Engineer: The target is the immunity protein Imm1 from Actinokineospora: MGLLTEYFRAPGAGVVVSYLQRSDAASPVGEFDGVRAKGLEVLVVLGRLVAAASGASYRSGEHEAVWPTTPEPTDFPGDGDPWAEGPWVYEVGLAAHDALAGVADPGAVAARLVLAEELAGSSAAEWEPVVAELAGLARRARASGERLYCWMCV

The starting minibinder is: MSEEEEREKEREEIIRILKKIREKVKKGEEVEKIGDIEIRKSKDGNILVYVADEDEEKRPSYKGKKPYRLLLANVLRRFSPYISKLLRR

Analyst: All structures and binding outcomes here are computed predictions, not measurements.

Engineer: How would I14V/I83T change the binder's engagement with the target?

Analyst: It sharply weakens predicted engagement, leaving no reliable pose. In the template, our best design so far, Ile14 in helix 1 rests against target Val154, while Ile83 in helix 3 grazes target Phe76. Both replacements shed hydrophobic surface, so either could be responsible.

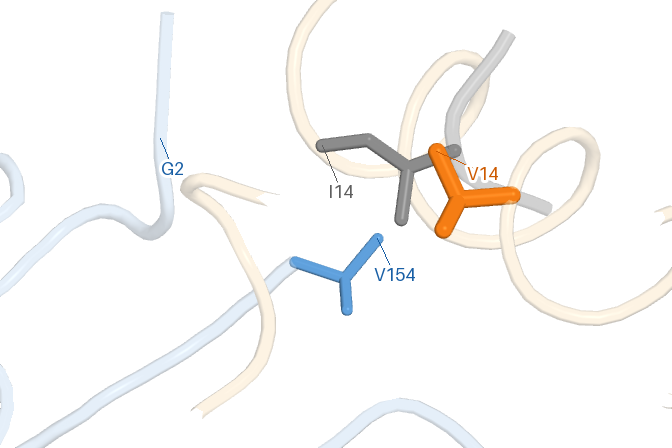
I14V near target Gly2 and Val154, with the old side chain gray, the new one orange and target residues blue. Each close-up shows one of several predicted models, with close polar atoms joined by dashes; the description keeps to bonds found in a majority of the models.

Engineer: In what direction, if any, would K43H/R78K move binding?

Analyst: Predicted binding stays about put, and so does the template. Binder loop residue 43 hydrogen-bonds to target Glu117 through its backbone, which histidine preserves. In helix 3, Lys78 remains long and positive, keeping arginine's salt bridge to target Glu72, packing against Trp83 and hydrogen bond to Tyr90.

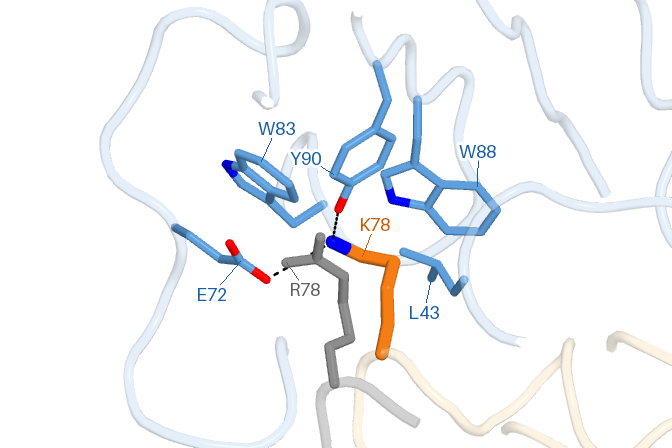
R78K among target Leu43, Glu72, Trp83, Trp88 and Tyr90.

Engineer: Would swapping the template for L71F/I83V improve our hit?

Analyst: No, it is a predicted setback. In helix 3, Phe71 keeps leucine's contact with target Met1 and adds Gly2, while Val83 loses the light touch on target Phe76. The ring may fit awkwardly, or valine may be too short.

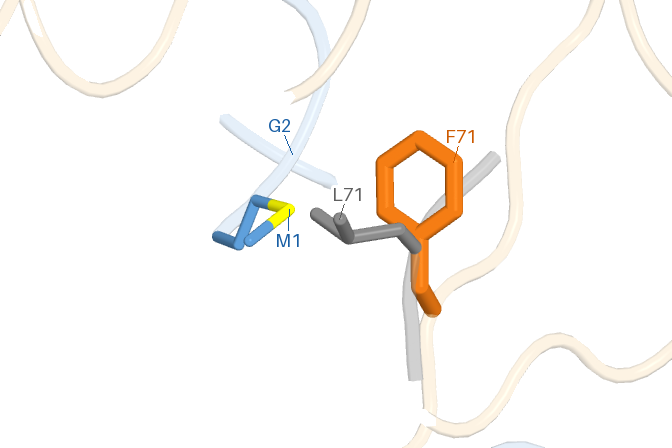
L71F beside target Met1 and Gly2.

Engineer: What does L70K do to engagement?

Analyst: Predicted engagement falls steeply, and the model cannot place the binder with confidence. Leu70, in helix 3, only brushes target Met1, Glu118 and Leu119, which hardly explains so large a loss. Perhaps a charge is poorly accommodated there, or leucine supports the binder's own fold.

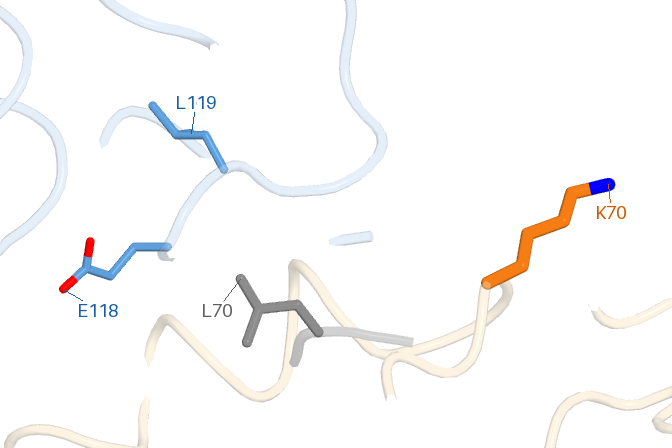
L70K near target Glu118 and Leu119.

Engineer: Which way does E10N/N46D move binding?

Analyst: Far downward in the prediction, with no dependable pose. Glu10 in helix 1 loses the charge that pairs with target Lys38. Asn46 in strand 2 hydrogen-bonds to target Tyr58 and Glu118, and aspartate would put a negative charge beside that glutamate. Either change could do the damage.

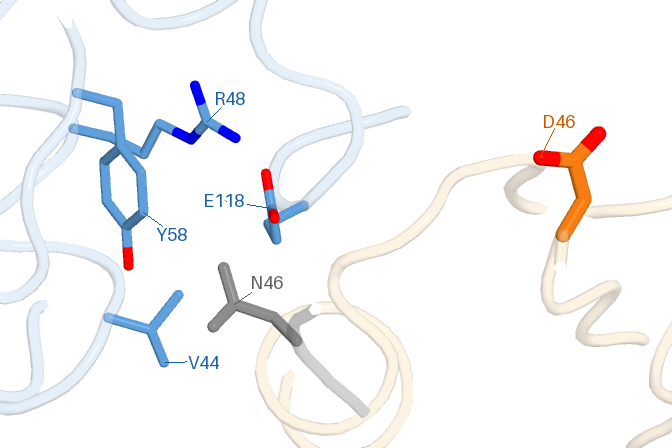
N46D near target Val44, Arg48, Tyr58 and Glu118.

Engineer: Would L71I give us a better hit?

Analyst: No, the model calls it a lateral change, so it is not kept. Isoleucine, similarly sized and hydrophobic, still lies against target Met1. Binder Val75 picks up target Leu3 without evident benefit.

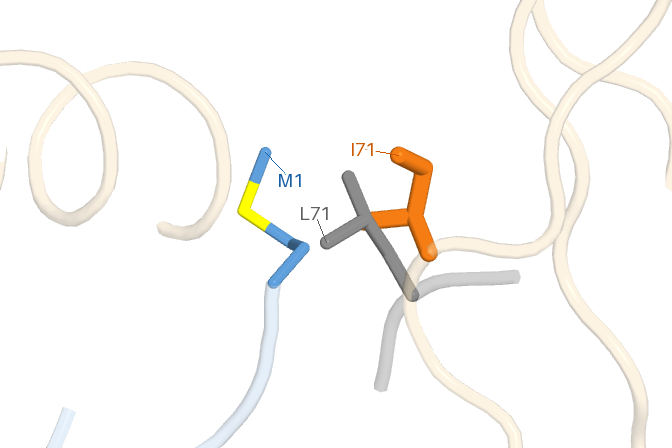
L71I beside target Met1.

Engineer: How would R11A/N74A affect engagement?

Analyst: It is expected to weaken greatly, and no credible pose emerges. Arg11 in helix 1 forms a salt bridge with target Glu85 and a hydrogen bond to the Val154 backbone. Asn74 in helix 3 hydrogen-bonds to target Glu41 and the Gly39 backbone. Alanine side chains can do none of this, though the two losses cannot be separated.

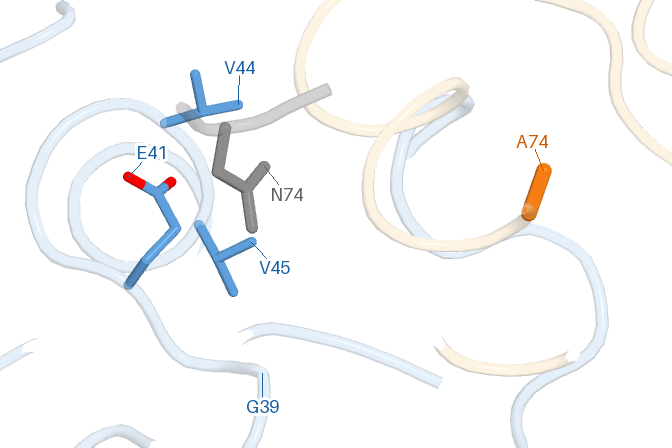
N74A near target Gly39, Glu41, Val44 and Val45.

Engineer: Where does N46H take binding?

Analyst: Downward, by the prediction. His46 keeps the hydrogen bonds to target Tyr58 and Glu118 and adds packing against Tyr58, so the contacts do not explain the drop. The site may simply suit a compact, neutral amide.

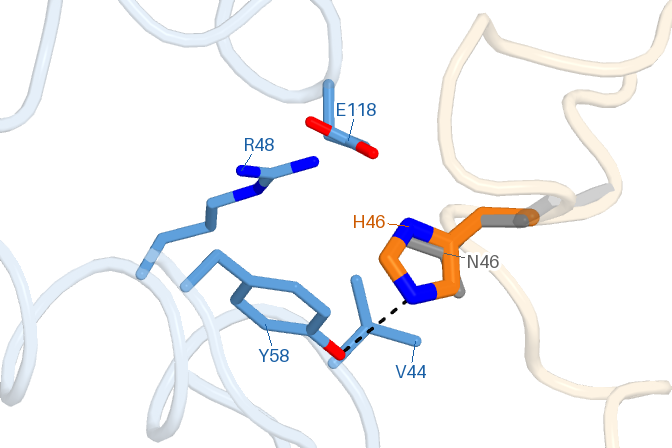
N46H near target Val44, Arg48, Tyr58 and Glu118.

Engineer: Is R22Q an improvement on the template?

Analyst: No, it is predicted to be about level, and the template stands. This helix 1 position gives up its salt bridge to target Asp79 and contact with Gly78, but stays against Phe76 and hydrogen-bonds to the Pro77 backbone. The charge seems dispensable.

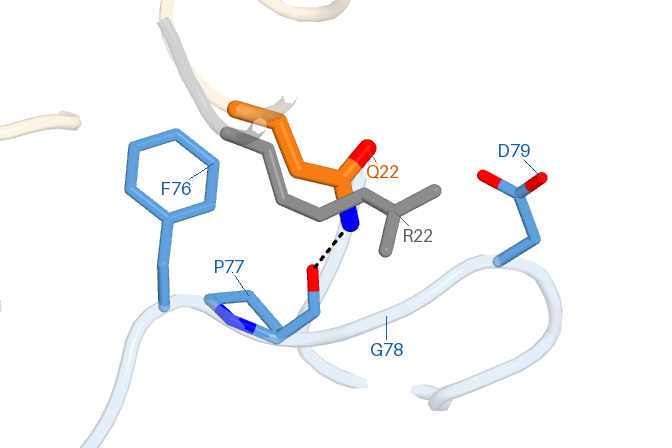
R22Q beside target Phe76, Pro77, Gly78 and Asp79.

Engineer: How does engagement respond to R69V/L72F?

Analyst: Predicted engagement is essentially unchanged, so neither is kept. Both sit in helix 3, where position 69 trades a glancing contact with target Met1 for one with Glu118, and 72 has no lasting target contact either way. A new salt bridge from binder Lys66 to target Glu126 brings no net gain.

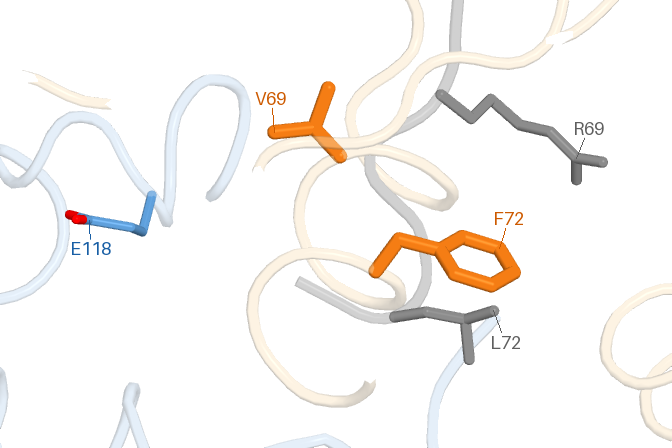
R69V/L72F with target Glu118.

Engineer: In what direction would V75A move binding?

Analyst: Strongly upward in the prediction, and this mutant becomes the template. Val75 in helix 3 presses on target Trp88, whereas alanine just skims Gly2 and Leu3. Binder Phe79 now reaches Trp88 instead, and binder Tyr82 takes over its contact with target Pro77. The smaller side chain plausibly lets the helix settle into a better fit.

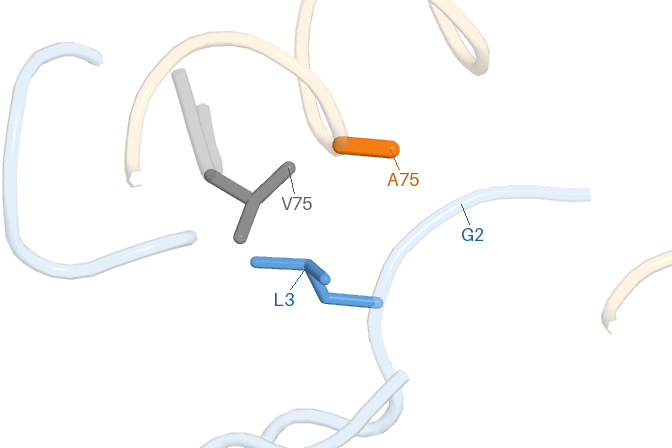
V75A near target Gly2 and Leu3.

Engineer: Would replacing that template with L70K/L71I improve our hit?

Analyst: No, it is a large predicted setback, without a trustworthy pose. In this template Leu70 lies against target Gly121 and Leu71 against target Met1. Earlier, L71I alone was neutral and L70K alone very damaging, so lysine is the likely cause.

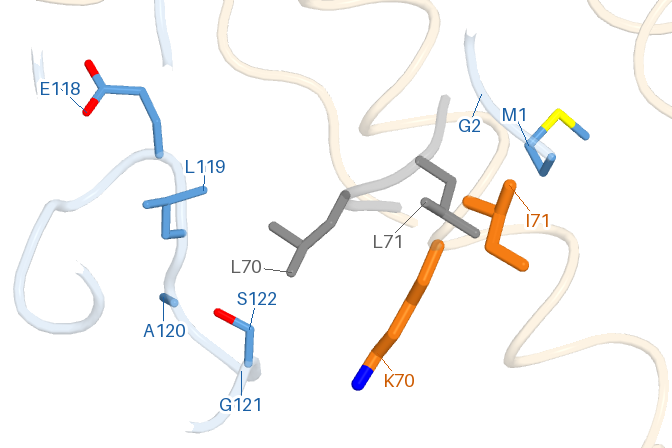
L70K/L71I near target Met1, Gly2 and the stretch from Glu118 to Ser122.

Engineer: How would V31I/L48M change engagement?

Analyst: It strengthens predicted engagement, and both mutations join V75A in the template. Binder loop residue 31 has no persistent target contact before or after. Met48 in strand 2 lies against target Glu117 and Glu118, as leucine does, and binder Asn74 regains its hydrogen bond to the target's Gly39 backbone. Flexible methionine may fit better, or isoleucine may steady the fold, but the contacts cannot say which.

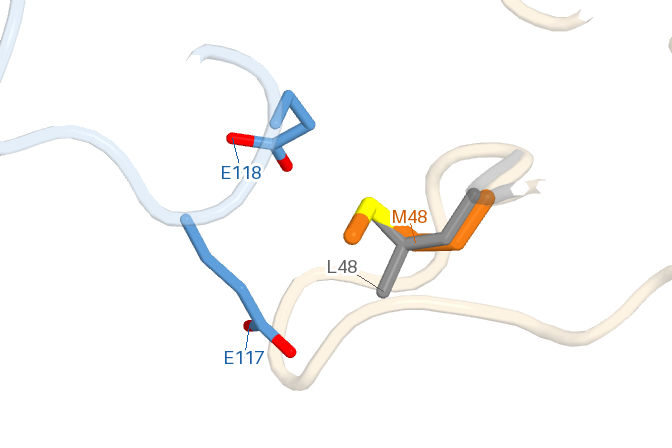
L48M beside target Glu117 and Glu118.

Engineer: Which way would I15L/R78A shift binding?

Analyst: Steeply downward, the model predicts. In helix 1, Leu15 keeps target Val154 but loses Glu85. Ala78 touches target Leu3 and Trp88, but gives up arginine's polar bonds to Glu72 and Tyr90 and its packing against Leu43 and Trp83. That looks the larger loss, though neither mutation appears alone.

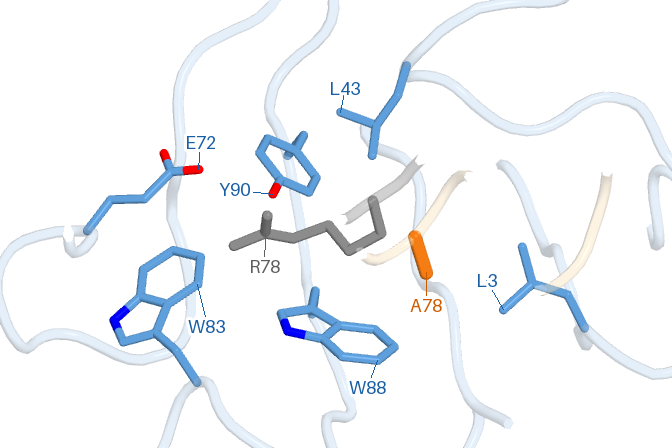
R78A among target Leu3, Leu43, Glu72, Trp83, Trp88 and Tyr90.

Engineer: Does Y82L make a better hit?

Analyst: No, it is a major predicted setback, and the pose becomes uncertain. Tyr82 in helix 3 lies along the target loop from Pro73 to Pro77 and hydrogen-bonds to Glu72. Leucine has neither the broad ring nor the hydroxyl, which probably explains the loss.

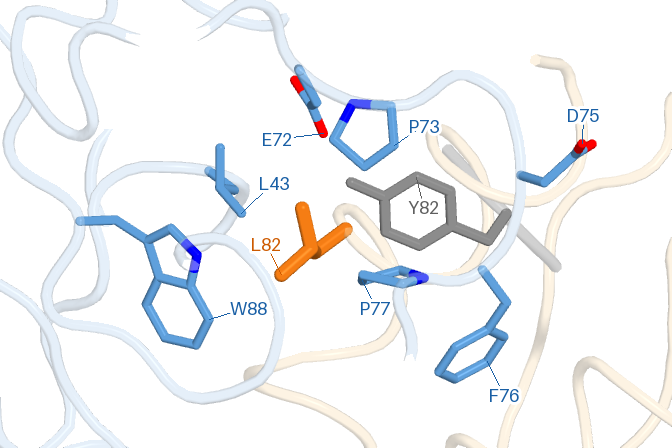
Y82L near target Glu72, Pro73, Asp75, Phe76 and Pro77.

Engineer: What happens to engagement with Y50M/L70G?

Analyst: It weakens in the prediction, so the template stays. Position 50 in strand 2 makes no stable target contact with either side chain, while Gly70 loses leucine's packing against target Leu119. Glycine may also loosen helix 3, and removing Tyr50 could disturb the binder's fold.

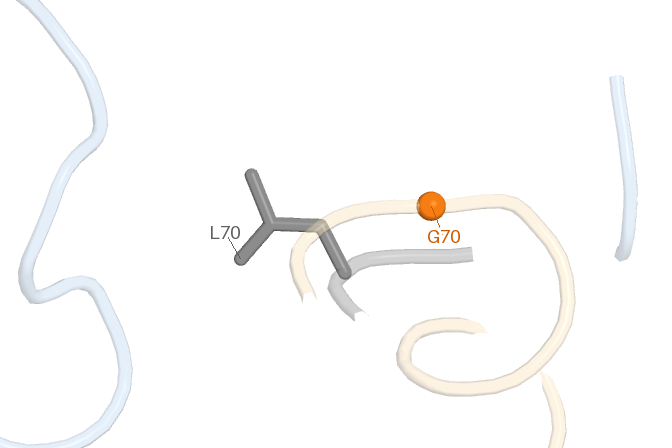
L70G, with no target residue close enough to be drawn.

Engineer: Which design is best overall?

Analyst: The one carrying V31I/L48M/V75A, with a confidently modelled interface and predicted binding far better than the start: MSEEEEREKEREEIIRILKKIREKVKKGEEIEKIGDIEIRKSKDGNIMVYVADEDEEKRPSYKGKKPYRLLLANALRRFSPYISKLLRR

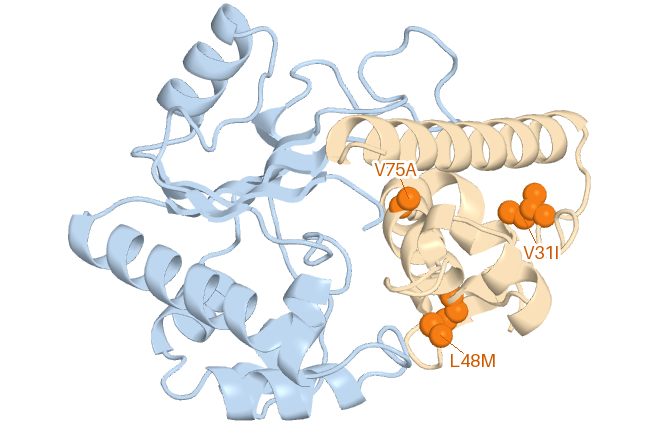
The final complex, with the target pale blue, the binder pale orange and the changed side chains as orange spheres.

Engineer: What does this target want from a binder?

Analyst: The predictions favor a closely fitted helix 3. It needs small alanine at 75, with Phe79 against target Trp88, and tyrosine at 82 along the target's Pro73 to Pro77 loop. They also favor a long, positive side chain at 78 facing target Glu72, leucine at 70, and leucine or isoleucine at 71. On strand 2, they prefer Asn46 by target Tyr58 and Glu118, and Met48 in combination with Ile31.

Binder Arg11, Ile14, Ile15, Asn74 and Ile83 are worth retaining, although the evidence comes only from paired mutations. Binder positions 22, 43, 69 and 72 look more tolerant. The predictions argue against lysine at 70, histidine at 46 and leucine at 82, and less directly against a negative charge beside target Glu118.